Mutating a minibinder against a Bacteroidota acyltransferase

The target was an acyltransferase from Bacteroidota, possibly a single domain of it. The site combined a lysine-rich N-terminal helix with neighboring strands and loops.

Target sequence: MLKLCKKKFQSFADTAEIRPGVYVVGCSKISIGNRVAIRPGSMIHGMSDNLTTSIIIEDDVLLGSGVHMYVSNHCYDNPDIPIYDQGHYPSEPIIIRKGAWLGANVIVLPGVEIGANTVVAAGAVVTKSLPAKVVAGGVPAKIIKTIQNFQAENKG

Starting minibinder, 89 residues: MSLEELLEKYRREGPEKMTREEIELLIEYLEYYIEHPREEIIFMKDPETGEDALQVRELTEEELEELIRMGGKEFAREVIEELEEVLNR

In silico complex, binder last:
Amino acid sequence: MLKLCKKKFQSFADTAEIRPGVYVVGCSKISIGNRVAIRPGSMIHGMSDNLTTSIIIEDDVLLGSGVHMYVSNHCYDNPDIPIYDQGHYPSEPIIIRKGAWLGANVIVLPGVEIGANTVVAAGAVVTKSLPAKVVAGGVPAKIIKTIQNFQAENKG
Amino acid sequence: MSLEELLEKYRREGPEKMTREEIELLIEYLEYYIEHPREEIIFMKDPETGEDALQVRELTEEELEELIRMGGKEFAREVIEELEEVLNR
Repeated sequence: MLKLCKKKFQSFADTAEIRPGVYVVGCSKISIGNRVAIRPGSMIHGMSDNLTTSIIIEDDVLLGSGVHMYVSNHCYDNPDIPIYDQGHYPSEPIIIRKGAWLGANVIVLPGVEIGANTVVAAGAVVTKSLPAKVVAGGVPAKIIKTIQNFQAENKG
Repeated sequence: MSLEELLEKYRREGPEKMTREEIELLIEYLEYYIEHPREEIIFMKDPETGEDALQVRELTEEELEELIRMGGKEFAREVIEELEEVLNR
């Protein structure tokens, strides 16, 4: 896995892995950090005509099974013709920052950045970027709470 | 090409009839088998987009039994060693 992935991915860290039941498209535009595992049922779609880098998964990101990432959407601006015939918007990158945790069956839509150490509850659909150090969930995902440092509480 | 297709070419025609790219891919697939003996990694073109795609799947019990009949991990190591010698000629 490692030699092939280092050749095919834009970046594939030494301790990254891809497990059975995963499908990845556009490998040359995807960077995967250390200690990241892509788990069964996941679909990572980084195909793009307009991006040099489409998907970045930074070090220590924890991914549940069945996680989906898509960098492209079909156009739908004209209500009078089939969506099938309207083409695609330009791709928008996805960035999962260091130490974030995406629960099982989370879906990440184009242009989303998930901030460092943020938790996304299982089954959420992330339609907009999330700041660092929050817990978010739902469809569409909303911020549920901020993650607090116990030491900061004592000072504060 | 799958691991089965590349192994069949190797066994039927020998490494002298394989391209450098085919040899390198077979080495990568066998190295993956040694580390993950119940799984296959597949490099392919995505049929909808034509882009490079990567898939990992579990081997069937029949496929596992066939690899074991061929000598399993020891066979894989021997083939890798031979193919690396061919690449270095």

At the start, the binder's second helix lay against target Met1, Lys3, Leu4 and Lys7. Its second strand made backbone hydrogen bonds with target Gly21, Val22, Val24 and Gly26, while both of its strands placed side chains on target Pro20, Tyr23 and Val25. All structures and binding effects here were computed rather than measured, and may be mistaken. Each design was made from, and compared with, the best one so far, called the parent sequence.

1. E39V was predicted to diminish binding. Glu39, in the binder's first strand, had rested against target Pro20, and with valine the complex could not be modelled reliably. The shorter, branched side chain may have been unable to reach the proline ring. The mutation was dropped.

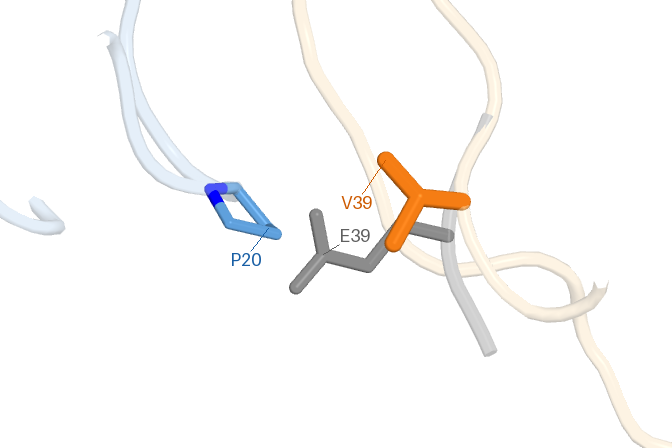
E39V beside target Pro20, with the old side chain in gray, the new one in orange and the target in blue. Throughout, dashed lines are the polar contacts of just the one model drawn; the text counts only contacts that most of the models share.

2. Y29D was computed to be unfavorable and was not kept. Tyr29, in the binder's second helix, had touched target Leu4, whereas the mutant had no dependable placement. A small, charged aspartate was probably a poor substitute for an aromatic ring beside leucine.

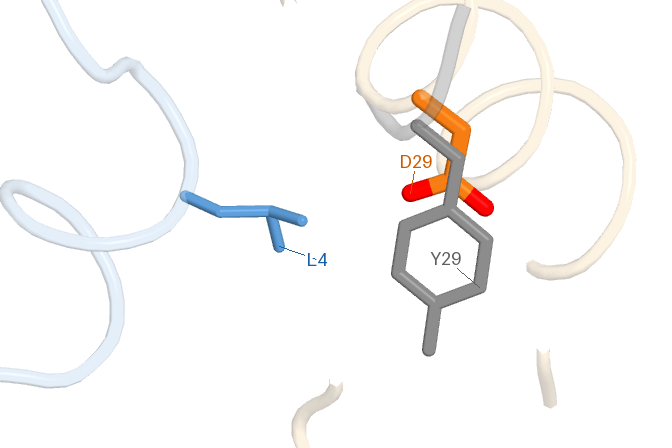
Y29D with target Leu4.

3. With E39P/I41Y/E84R, predicted binding was greatly reduced, and the parent sequence stayed. Binder Glu39 had contacted target Pro20, and binder Ile41 had met target Met1 and Leu4; Glu84, in the binder's fourth helix, had no steady partner. No trustworthy arrangement emerged for the mutant. Proline may have distorted the first strand, or tyrosine crowded its hydrophobic neighbors, but the effects could not be separated.

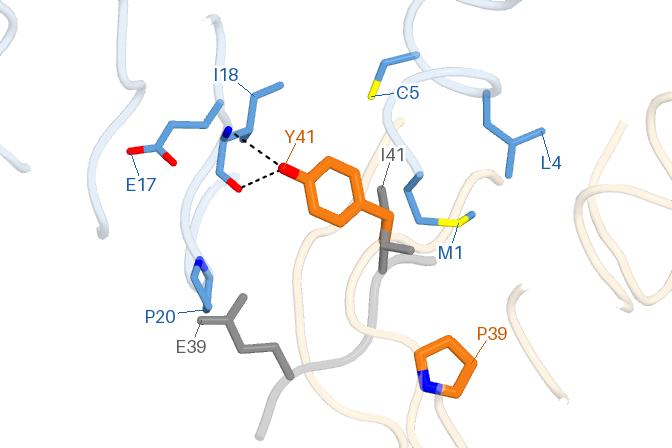
I41Y and E39P among target Met1, Leu4, Cys5, Glu17, Ile18 and Pro20.

4. The E39Y/L54V design was expected to be a weaker binder and was set aside. It altered both the contact with target Pro20 and the binder's second-strand Leu54, which had touched target Ile18 and shared a backbone hydrogen bond with target Val24. Valine might have filled that space less well, although the mutant's position was too uncertain to tell.

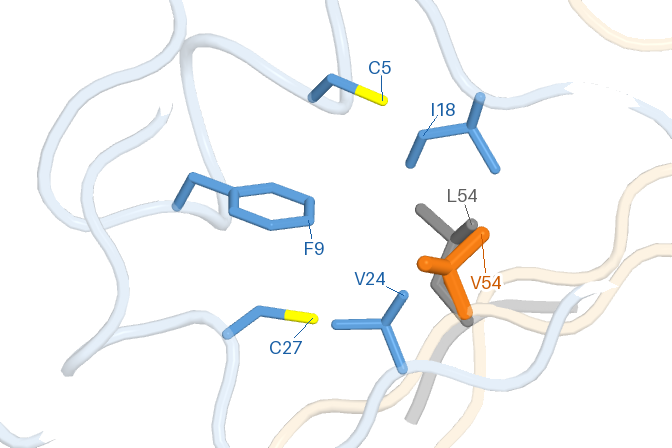
L54V with target Cys5, Phe9, Ile18, Val24 and Cys27.

5. M44R/L54I left predicted binding essentially unchanged. Binder Met44 had leaned on target Tyr23, which arginine only grazed. Binder Ile54 kept the backbone bond to target Val24 but contacted Phe9 and Cys27 instead of Ile18. Elsewhere, binder Asp46 gained packing against target Tyr23, and binder Glu28 lost contact with target Lys3. These gains and losses may have balanced, and the parent sequence was retained.

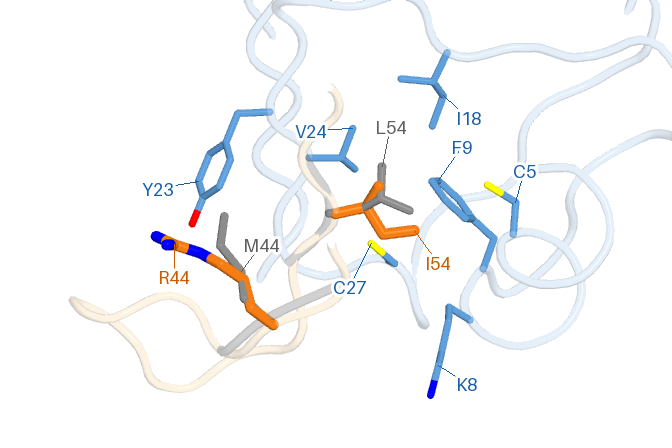
L54I and M44R with target residues including Phe9, Ile18, Tyr23, Val24 and Cys27.

6. Predicted binding was reduced by E31A/A53E, so neither mutation was kept. Alanine removed the carboxylate with which binder Glu31 had formed a salt bridge to target Lys3. Glutamate added bulk and charge where binder Ala53 had fitted against target Tyr23 and Val25. Either could have been costly, and the model gave no reliable complex to inspect.

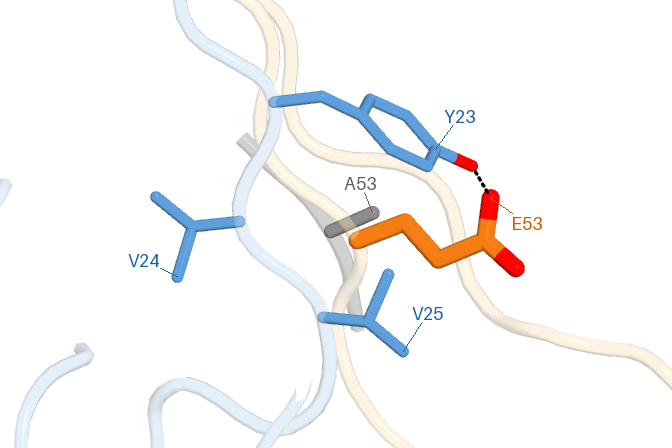
A53E beside target Tyr23, Val24 and Val25.

7. Y32F/D46V was computed to be unfavorable and was discarded. Binder Tyr32 had lain against target Met1, while binder Asp46 had hydrogen-bonded to target Tyr23 and touched Val25. The mutant's docking was uncertain. Phenylalanine preserved the ring, whereas a valine side chain cannot hydrogen-bond, making D46V the likelier, though unproven, cause.

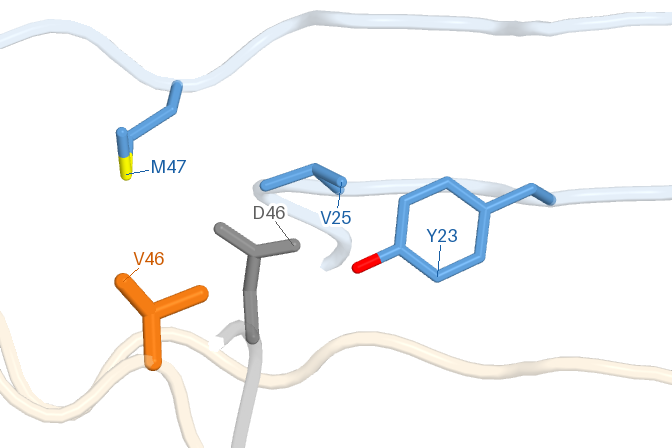
D46V with target Tyr23, Val25 and Met47.

8. E58F was predicted to boost binding. Position 58, in the binder's second strand, contacted target Pro20 both before and after, and binder Asp46 gained packing against target Tyr23. Aromatic faces stack well against proline rings, so phenylalanine probably suited this spot better than a flexible, charged glutamate. This design became the parent sequence.

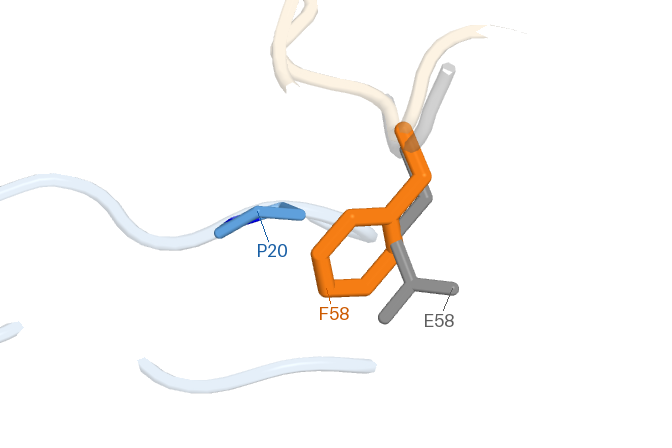
E58F beside target Pro20.

9. E51D/L54V/F58M was expected to give a weaker binder and was not carried forward. Binder Asp51 still touched target Met47, added Gly26 and no longer sat close to the like-charged target Asp49. Binder Val54 exchanged target Ile18 for Phe9 and Val24, keeping its backbone bond, and binder Met58 remained on target Pro20. Target Leu4 lost binder Ile41 but gained Phe43. Binder Asp52 added a backbone bond to target Cys27, while binder Asp46 lost its packing on target Tyr23. Removing the aromatic ring at 58 or shortening residue 54 may have outweighed the new contacts.

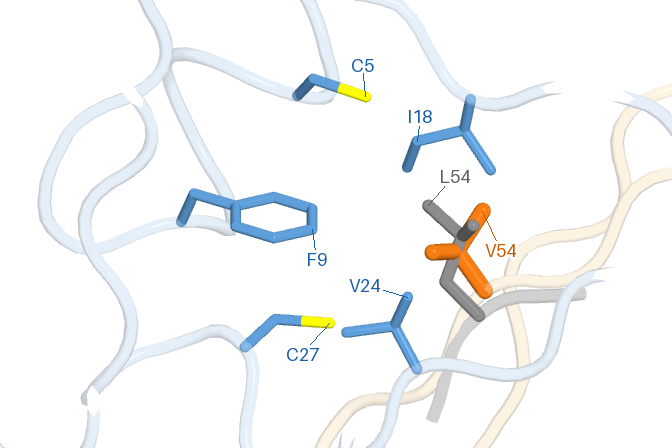
L54V among target Cys5, Phe9, Ile18, Val24 and Cys27.

10. With E21G/R57S, predicted binding was reduced, leaving the parent sequence in place. Binder position 21 had no steady target contact in either form, and serine at 57, like arginine, only brushed target Pro20 and Gly21. The contacts did not explain the result, though glycine may have destabilized the binder's second helix.

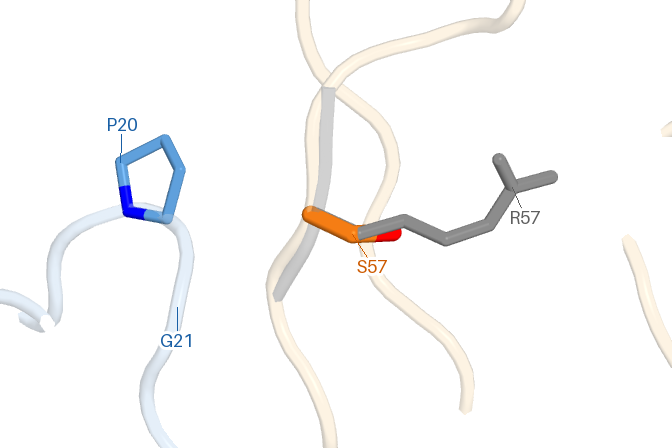
R57S near target Pro20 and Gly21.

11. E28D/E51H was computed to be favorable. Binder Glu28 had rested against target Lys3 and Leu4; aspartate kept the Leu4 contact and formed a salt bridge with target Lys7. Binder His51 stayed against target Met47 without placing a negative charge near target Asp49, although binder Thr49 lost its own contact with that methionine. The new ion pair, the relief of repulsion, or both may have helped. Both mutations entered the parent sequence.

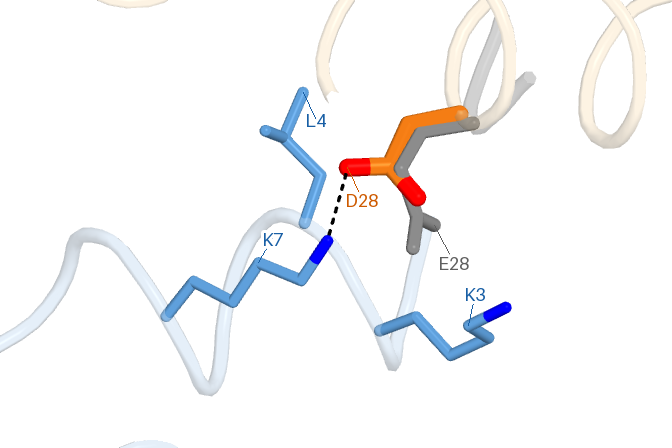
E28D with target Lys3, Leu4 and Lys7.

12. S2T/E84K was predicted to diminish binding and was dropped. Neither binder position, one in the N-terminal loop and one in the fourth helix, consistently touched the target before or after. The interface therefore offered no explanation.

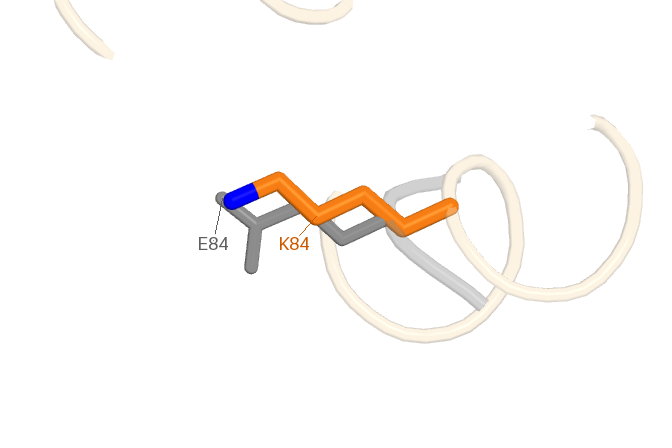
E84K, with no target residue close enough to be drawn.

13. Predicted binding was about the same with K45P. Neither lysine nor proline at this position in the binder's first strand had a lasting target contact. Proline often disrupts strands but appeared to be tolerated here. The parent sequence did not change.

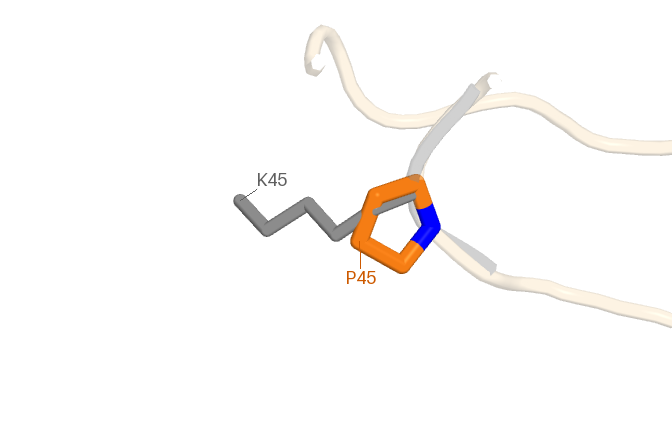
K45P, with no target residue near enough to show.

14. The M44F/A53V design was expected to be a weaker binder and was not adopted. Binder Phe44 only skimmed target Tyr23, where methionine had made fuller contact. Binder Val53 kept target Tyr23 but lost Val25, and binder Asp46 lost both its hydrogen bond to that tyrosine and its contact with that valine. The bulkier side chains may have disturbed a closely fitted cluster.

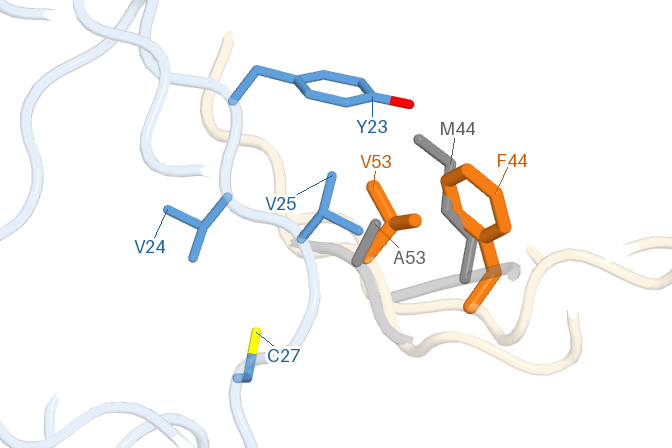
A53V and M44F with target Tyr23, Val24, Val25 and Cys27.

15. With M44Q/K45P/L59F, predicted binding was improved, and all three mutations joined the parent sequence. Binder Gln44 gave up methionine's contact with target Tyr23, while position 45 and loop position 59 had no steady target partner before or after. Binder Tyr29 also lost contact with target Leu4, so the contacts did not account for the gain. K45P alone had been neutral, which pointed to M44Q, L59F or the combination, perhaps acting through the binder's own fold.

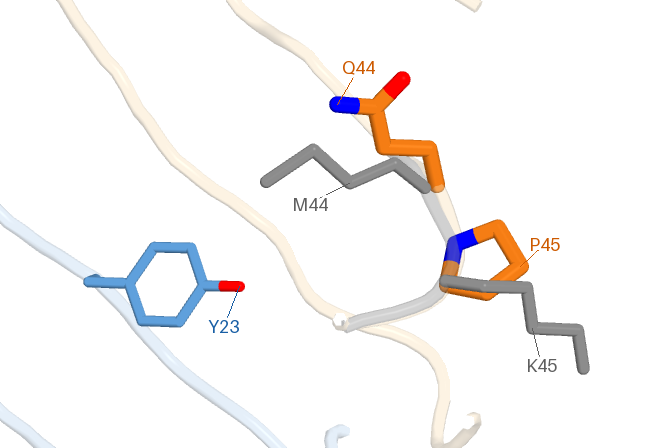
M44Q and K45P with target Tyr23.

16. D46S was computed to be unfavorable and was rejected. Binder Asp46 had hydrogen-bonded to target Tyr23 and nestled against both it and Val25, whereas serine hardly reached either. Binder Thr49 regained contact with target Met47, evidently without making up the difference. Although serine can hydrogen-bond, it probably lacked the reach or charge useful here.

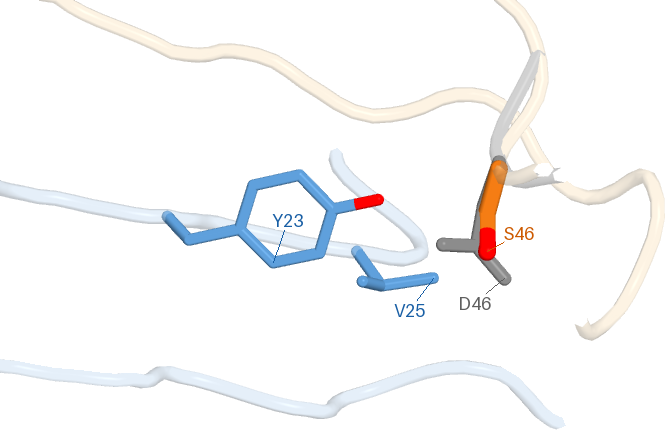
D46S beside target Tyr23 and Val25.

Design 15 was the best overall and was predicted to bind far better than the starting minibinder. It carried E28D/M44Q/K45P/E51H/E58F/L59F.

Final sequence: MSLEELLEKYRREGPEKMTREEIELLIDYLEYYIEHPREEIIFQPDPETGHDALQVRFFTEEELEELIRMGGKEFAREVIEELEEVLNR

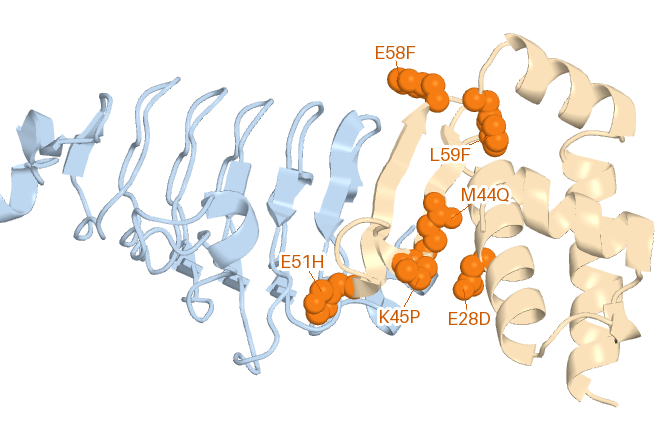
The whole final complex, with the target in pale blue, the binder in pale orange and side chains that differ from the start as orange spheres.

The predictions favored a binder built around strand pairing, with its Asp52, Leu54 and Val56 making backbone hydrogen bonds to target Gly26, Val24, and Gly21 and Val22, respectively. Binder position 54 suited leucine, and apparently isoleucine. Around target Pro20, the preferred binder residues were an aromatic Phe58 and the original Glu39. Against target Tyr23 and Val25, they were a hydrogen-bonding Asp46 and a small Ala53, accompanied by Gln55 on the tyrosine.

At the target's N-terminal end, the favored design paired binder Asp28 with target Lys3 and Lys7, and binder Glu31 with Lys3. Binder Tyr32, Ile41 and Phe43 supplied nonpolar surface for target Met1, Leu4 and Lys8. Elsewhere, binder His51 covered target Met47 without bringing an acid near target Asp49. The predictions argued against aspartate at binder position 29, valine at 39 and serine at 46. With less certainty, since these mutations came in combinations, they also disfavored proline or tyrosine at 39, tyrosine at 41, larger residues at 53, valine at 46 or 54, and loss of the acid at 31.